Mutating a nanobody against a DUF4178 domain-containing protein from Caenorhabditis tropicalis

The site on this target posed a problem of mixed chemistry. Small nonpolar side chains from a strand, a loop and a helix lay among aspartates, a glutamate and lysines. A binder had to cover the nonpolar surface while leaving the charged groups either paired or exposed to water. All structures and binding effects described here were computed rather than measured, and may be mistaken.

Target sequence: MVMIIRRYDIPISYRWYEIVMEIDVQSHVRKIYLDSALVIEDNAYKLIDRRIDIEGKKVLIADCSEKLDYVVTVDDKPLAAHIEDHSKIYSTWEVTLPGGAKTKVVANRKSELETVYFRGKKLPGLTRTSILSGFWKLEWSYQEVEFKIEFRLEGTWSETLVMNKCIVPQFKPSTG

Starting nanobody (VHH): EVQLVESGGGLVQAGGSLRLSCVASGIIISLREMAWYRQPPGNERDWVATIFGSRTYYADSVKGRFTVSRDNAKNTLYLQMNSLEPEDTATYYCWDFNDDIWGQGTLVTVSS

Predicted complex (target, then binder):
Amino acid sequence: MVMIIRRYDIPISYRWYEIVMEIDVQSHVRKIYLDSALVIEDNAYKLIDRRIDIEGKKVLIADCSEKLDYVVTVDDKPLAAHIEDHSKIYSTWEVTLPGGAKTKVVANRKSELETVYFRGKKLPGLTRTSILSGFWKLEWSYQEVEFKIEFRLEGTWSETLVMNKCIVPQFKPSTG
Amino acid sequence: EVQLVESGGGLVQAGGSLRLSCVASGIIISLREMAWYRQPPGNERDWVATIFGSRTYYADSVKGRFTVSRDNAKNTLYLQMNSLEPEDTATYYCWDFNDDIWGQGTLVTVSS
Repeated sequence: MVMIIRRYDIPISYRWYEIVMEIDVQSHVRKIYLDSALVIEDNAYKLIDRRIDIEGKKVLIADCSEKLDYVVTVDDKPLAAHIEDHSKIYSTWEVTLPGGAKTKVVANRKSELETVYFRGKKLPGLTRTSILSGFWKLEWSYQEVEFKIEFRLEGTWSETLVMNKCIVPQFKPSTG
Repeated sequence: EVQLVESGGGLVQAGGSLRLSCVASGIIISLREMAWYRQPPGNERDWVATIFGSRTYYADSVKGRFTVSRDNAKNTLYLQMNSLEPEDTATYYCWDFNDDIWGQGTLVTVSS
């Protein structure tokens, strides 16, 4: 059995969705999952664009060659460009909590209050602590895990997420 | 090493046309999702157009005026810009999404 697997991480505001496409090369059966739920099952060689609506956005899966390559668009913008533009507004990290669950930390860098979303919800009541001019932090705890985002403006804006004293690299989304 | 080199920018009068080129080395552009972005003076970079496989996509502001294409034999990406407006004034960049590589940019100035 030969399977082709394509993964697409799709940001809409502070939330991230995952589309997984599995293609059985021998049977030509294609299965498309949204956050692990099967939403489309069809034939990979019928050249029909498929639409999934996510939070009022049109997500289109379009074939772009006979080599089983696809372009995913969000409201007619290619996912690559959509992610690039999203990254101008939001910084995203993925963390593994005790017990193995993965979740996202998302920070809105364009907000004057540096809004942070954790586990899909806005964190209430965060207090900014200035460290130096142009250098500040936000801190919170969840299930005895300590989180900190350090913000720094040194010519360009940067953010660093620390989870229990370990730096978390920024999330690198899959685009197929 | 992947390199992208843009050229073809310059000064053009409103209503005119210009063709930008992006020559790639270290990659095969026909296998890549390639895009044009532009950065107007004092502003952030904005998406202009994307080509991947047989598909092309355009920002609403350039639809019907700009055409992205490629020449696989020359490993070169093109942006044909017609009916240029002063608002098209920007530094134009090509982008290899797959490796997140940008060119140095080429300046287009559209005078009224």

Residues were numbered sequentially along each chain, without an antibody numbering scheme. In the starting model, the binder's CDR2 lay against the target's C64, V71, T73 and P78 and reached the acidic D49 and D63. CDR3 contacted target A80 and T175, while framework residues met target K77, P78, A81, E84, K88 and K110. A script chose the mutations, and each mutant was made from and compared with the best design so far. Mutation names refer to the binder.

1. Y57D, in CDR2, gave a large predicted loss. The tyrosine had rested on the target's V71, T73 and P78, and with aspartate the model found no reliable binding arrangement. A short, charged side chain probably could not cover this mostly nonpolar patch, and would have been costly to strip of water there.

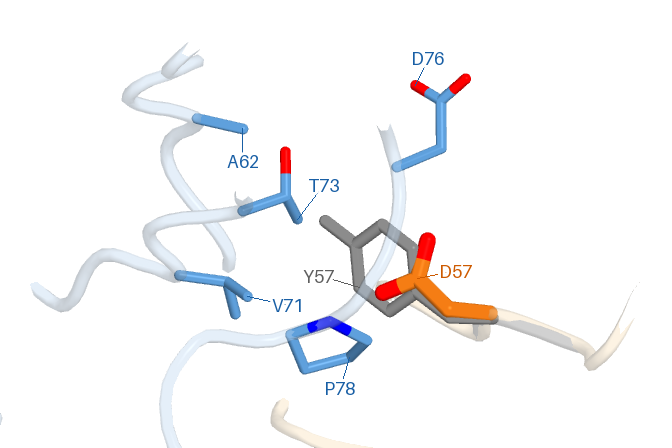
Y57D overlaid on the earlier design's pose near target V71, T73 and P78, with the old side chain gray, the new one orange and target residues blue. Only one of the repeated predictions is pictured each time, with dashes for its possible hydrogen bonds; only those that persist from model to model count as bonds in the text.

2. E33D, in CDR1, was expected to hurt severely. The glutamate had only grazed the target's P78 and A80, yet the mutant could not be placed on the target with confidence. The mutation kept the charge and shortened the side chain by one methylene group, and such light contacts did not explain so large an effect.

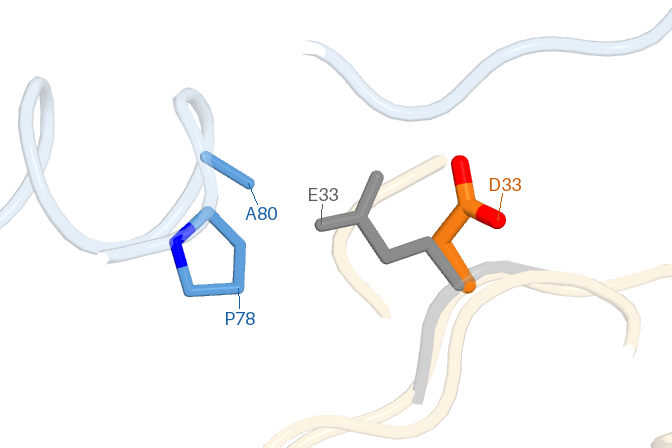
E33D overlaid on the earlier design's pose, beside target P78 and A80.

3. With E33L, predicted affinity decreased sharply. Leucine might have seemed a natural neighbor for the target's P78 and A80, but no dependable complex emerged. Since both a shorter acid and a nonpolar residue fared poorly, glutamate's reach and charge may have mattered together, perhaps in supporting the binder's own loops.

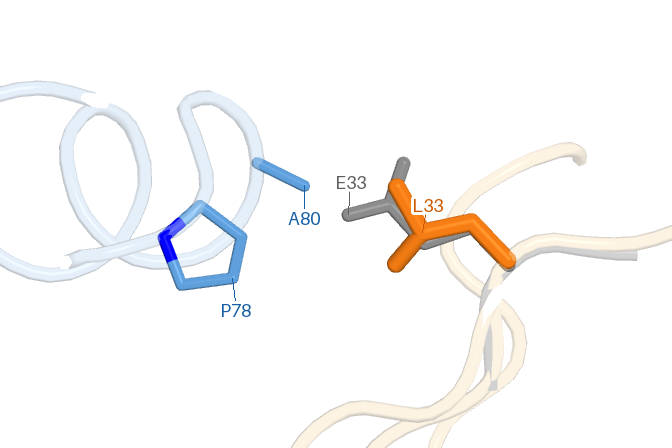
E33L overlaid on the earlier design's pose, with target P78 and A80.

4. R55N, in CDR2, made the nanobody much less likely to bind, by the model. The arginine had formed salt bridges with the target's D49 and D63, hydrogen-bonded to the D63 backbone and lain against C64 and V71. The mutant's position on the target was uncertain. Asparagine can donate hydrogen bonds, but it presumably lacked the length and positive charge to engage the aspartates.

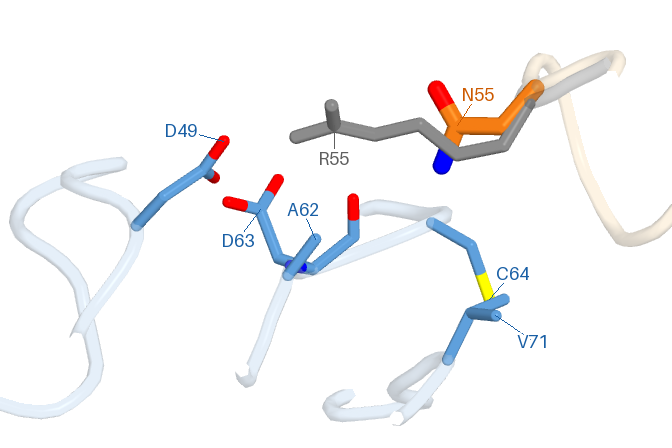
R55N overlaid on the earlier design's pose, among target D49, D63, C64 and V71.

5. F52W, also in CDR2, produced a predicted loss. Phenylalanine had packed against the target's C64 and V71, whereas the tryptophan mutant had no well-defined binding mode. The side chain remained aromatic, so the larger indole may simply have fitted this space less well.

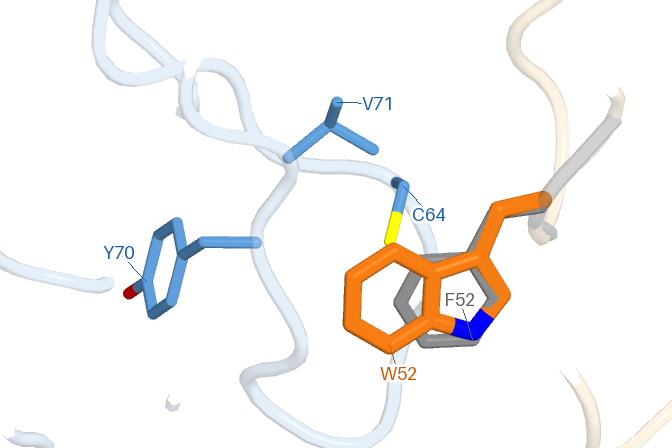
F52W near target C64, Y70 and V71.

6. T50E, in CDR2, was expected to hurt badly. Threonine had sat against the target's P78, and the model could not settle on a complex with glutamate in its place. Proline offers no partner for a carboxylate, so the likely cost was a longer, charged group pressed against a nonpolar ring.

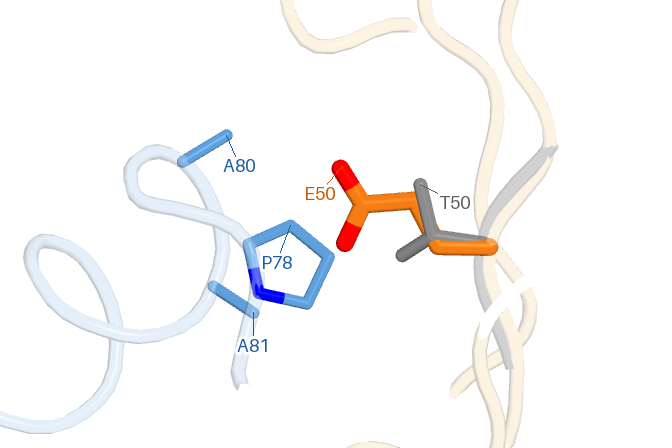
T50E overlaid on the earlier design's pose, near target P78, A80 and A81.

7. L31W/F52Y left predicted affinity about the same. In CDR1, L31 had made no consistent contact, while tryptophan reached the target's S65. Tyrosine at 52 kept phenylalanine's packing on C64 and V71. A ring of similar size appeared tolerable there, although opposing effects of the two mutations could not be excluded. Neither was carried forward.

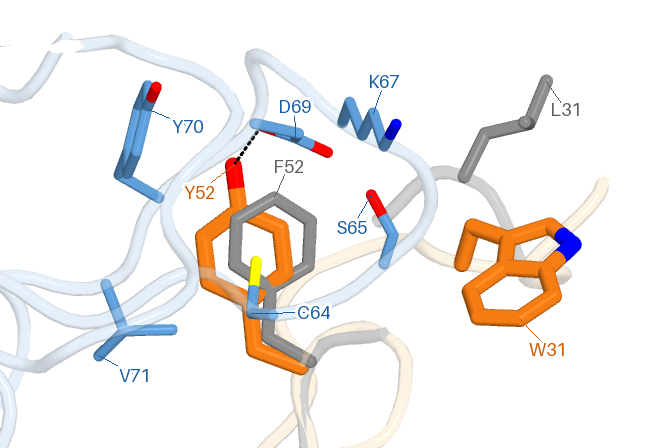
L31W/F52Y with target C64, S65, K67, D69, Y70 and V71.

8. For R55E, the result was a large predicted loss. The mutation reversed the charge that had paired with the target's D49 and D63, and no trustworthy pose remained. Repulsion between carboxylates probably added to the removal of the salt bridges. The starting nanobody was still the best design so far.

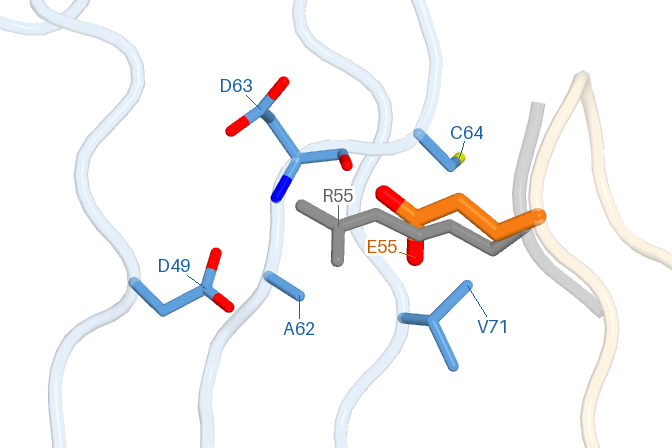
R55E overlaid on the earlier design's pose, near target D49, D63 and C64.

9. With F97L, in CDR3, predicted affinity increased greatly. Phenylalanine had packed on the target's A80 and T175, which leucine only brushed. Elsewhere, binder F52 gained contact with target D69 and Y70, and the salt bridge from binder E44 to target K110 disappeared. Removing a bulky ring may have let the nanobody settle more closely on its CDR2 side. This mutant became the best design so far.

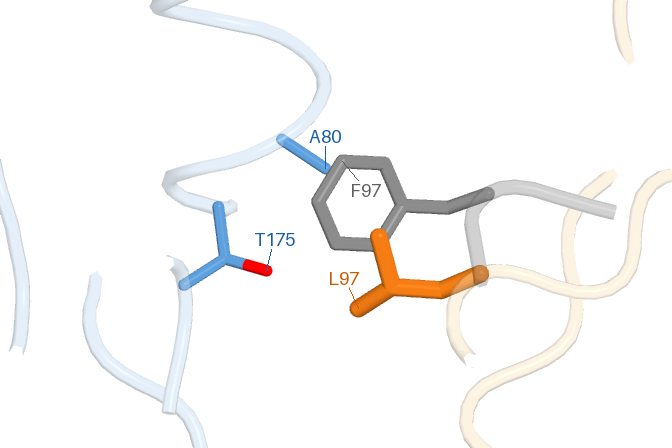
F97L beside target A80 and T175.

10. S54R, in CDR2, was expected to help. Serine had hydrogen-bonded to the backbone of the target's C64, through both its side chain and its main chain. Arginine kept the main-chain bond, packed against C64 and added a hydrogen bond to the D63 backbone. A long, positive side chain plausibly suited this acidic part of the site. The mutation was kept alongside F97L.

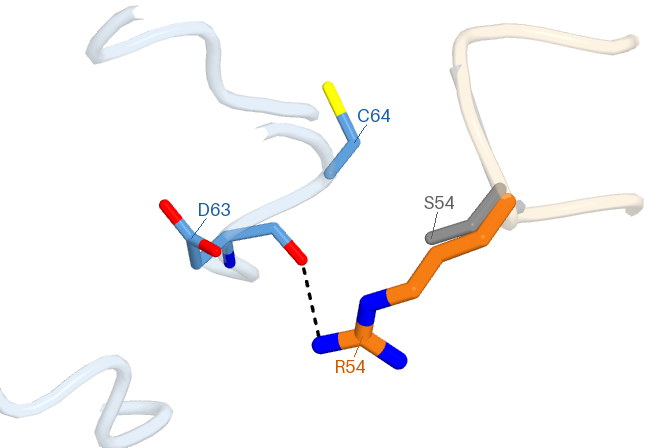
S54R with target D63 and C64.

11. Y57D, now made in the S54R/F97L background, left the nanobody far less likely to bind, by the model. Tyrosine had still covered the target's V71, T73 and P78, and aspartate again left the pose unresolved. The changes at 54 and 97 apparently had not relieved the dependence on this patch.

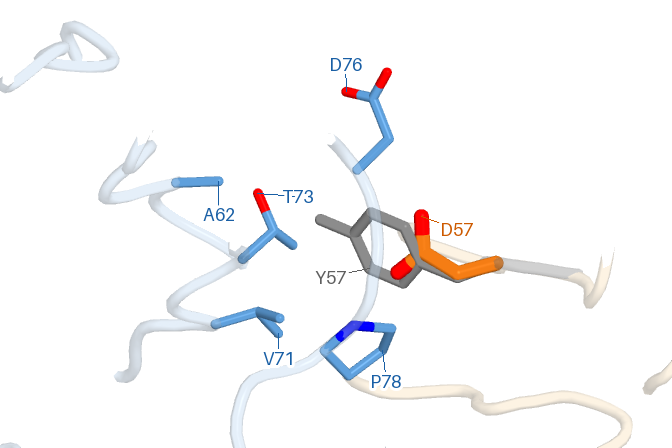
Y57D overlaid on the earlier design's pose, near target V71, T73, D76 and P78.

12. T50F/F52N brought a steep decrease in predicted affinity. Phenylalanine at 50 kept the contact with the target's P78 and extended to V71. Asparagine at 52 still touched C64 and V71 but no longer met D69. Binder R55 and L97 also gained packing on target V71 and A80, respectively. Crowding at 50 or a small polar group on nonpolar surface at 52 could have outweighed these additions, but the double mutant did not separate the possibilities.

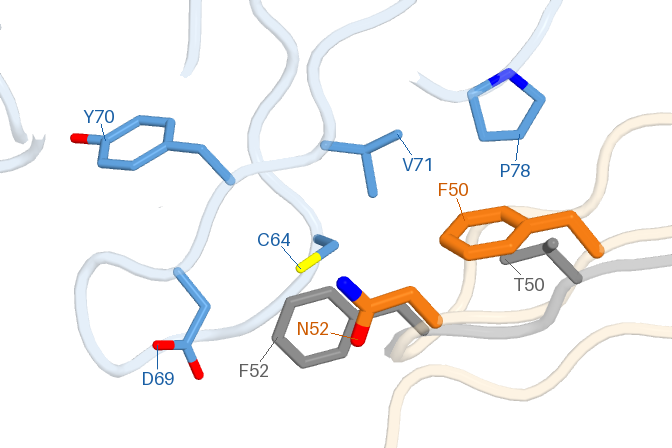
T50F/F52N among target C64, D69, Y70, V71 and P78.

13. R54T led to a predicted loss. Threonine preserved the main-chain hydrogen bond with the target's C64, but gave up arginine's packing on that residue and its bond to the D63 backbone. Serine and threonine had now both ranked below arginine, suggesting that reach, and perhaps charge, added something beyond the backbone pairing they all shared.

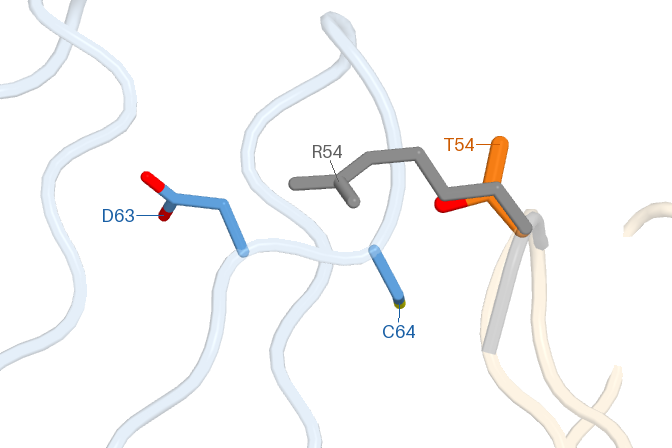
R54T next to target D63 and C64.

14. Y57A was expected to hurt greatly. With the ring that had covered the target's V71, T73 and P78 cut back to a methyl group, no convincing complex was obtained. Alanine introduced no charge, so the missing aromatic surface was probably a large part of the problem with aspartate as well.

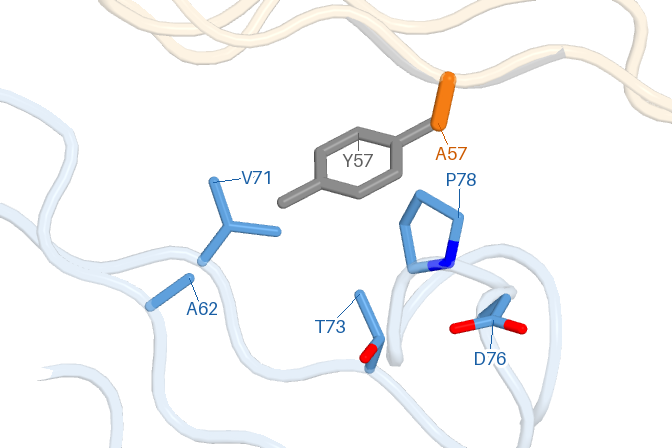
Y57A overlaid on the earlier design's pose, with target V71, T73 and P78.

15. L97Y made binding less likely, by the model. Where leucine had made only glancing contact, tyrosine packed on the target's A80 and T175 and hydrogen-bonded to both the side chain and backbone of T175. These additions did not account for the outcome. Phenylalanine had also ranked below leucine, so a six-membered ring against A80 may have carried a steric cost that the hydrogen bonds did not repay.

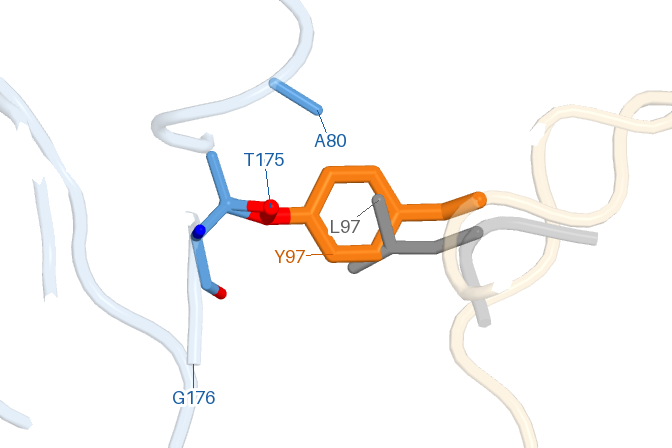
L97Y near target A80, T175 and G176.

16. L97H/D99T, both in CDR3, yielded a predicted gain. Histidine packed on the target's T175 and hydrogen-bonded to its side chain and backbone, much as tyrosine had, but without bearing on A80. Neither aspartate nor threonine at 99 made lasting contact with the target. The smaller ring may have supplied polar contacts without crowding, while removing a negative charge may have helped near an acidic site. Neither mutation was tested alone, and the pair was carried forward together.

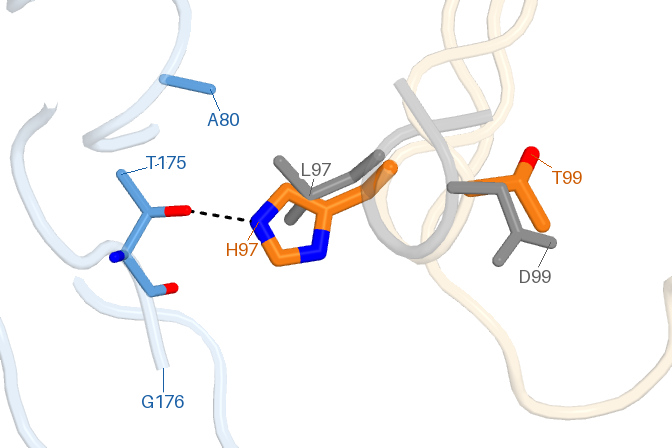
L97H/D99T with target A80, T175 and G176.

17. With R55L/H97S, predicted affinity decreased. Leucine at 55 retained packing on the target's C64 but lost the salt bridges to D49 and D63 and the backbone hydrogen bond, and serine at 97 no longer engaged T175. Binder F52 lost contact with target D69, and binder R54 lost a salt bridge it had by then formed with D63. Binder R32 paired with D69 but also approached the like-charged target R6. Because polar contacts vanished at both mutated positions, the loss could not be assigned to either.

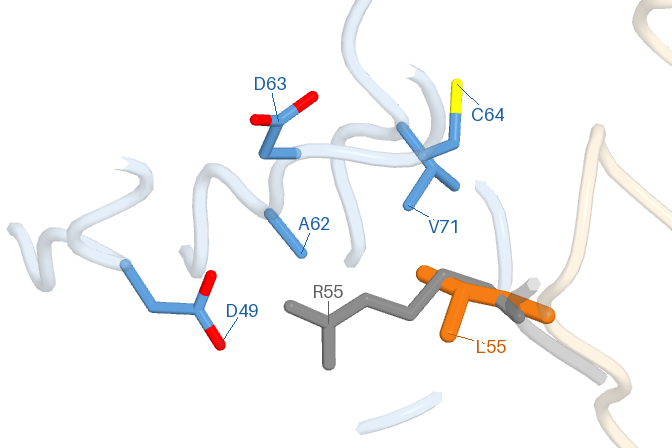
R55L near target D49, D63, C64 and V71.

18. R55S caused a large predicted loss. Serine could not be expected to match arginine's reach to the target's D49 and D63 or its packing on C64, and the model gave no firm placement. Every replacement at 55 had removed the positive charge, and each single mutant had fared very poorly, consistent with an anchoring role for the salt bridges.

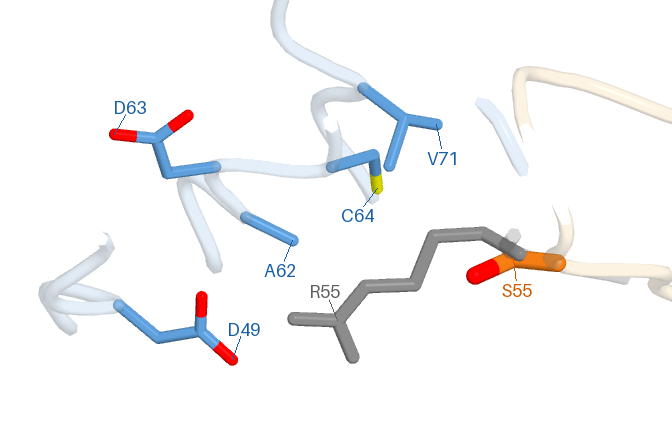
R55S overlaid on the earlier design's pose, near target D49, D63 and C64.

The best design overall was mutant 16, which differed from the start by S54R/F97H/D99T. Its predicted affinity was much higher than that of the starting nanobody, and its interface was modelled with confidence.

Final sequence: EVQLVESGGGLVQAGGSLRLSCVASGIIISLREMAWYRQPPGNERDWVATIFGRRTYYADSVKGRFTVSRDNAKNTLYLQMNSLEPEDTATYYCWDHNTDIWGQGTLVTVSS

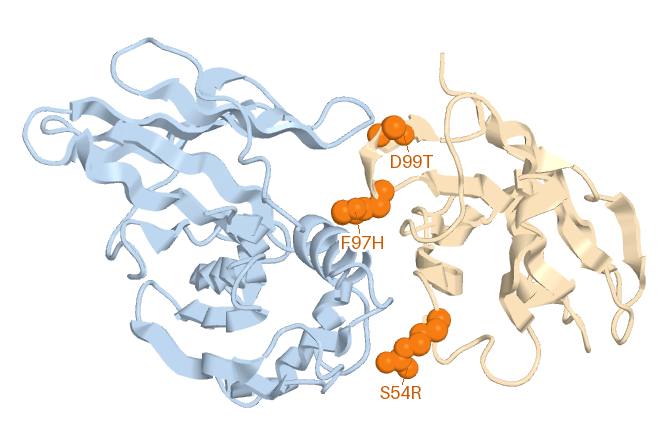
The whole final complex, with the target pale blue, the binder pale orange and the side chains that differ from the start as orange spheres.

For this target, the predictions favored a CDR2 that combined positive charge with aromatic packing. Long, basic side chains suited binder positions 54 and 55: R55 paired with target D49 and D63, and R54 paired with D63 while its main chain bonded to C64. The nonpolar surface called for Y57 over target V71, T73 and P78, a phenylalanine-sized ring at 52 against C64 and V71, and the compact T50 beside P78. Binder E33 was best left alone, although its contacts did not show why.

In CDR3, the predictions favored a medium-sized side chain at 97, either leucine or, together with T99, a histidine hydrogen-bonded to target T175. Binder W95 on target A80, W47 on K77, P78 and A81, and framework contacts with E84 and K88 completed the interface, but were never varied. The changes to avoid were acids at 50, 55 or 57, small residues at 55 or 57, tryptophan at 52, the T50F/F52N pair, and phenylalanine or tyrosine at 97, where extra contact came with lower predicted affinity.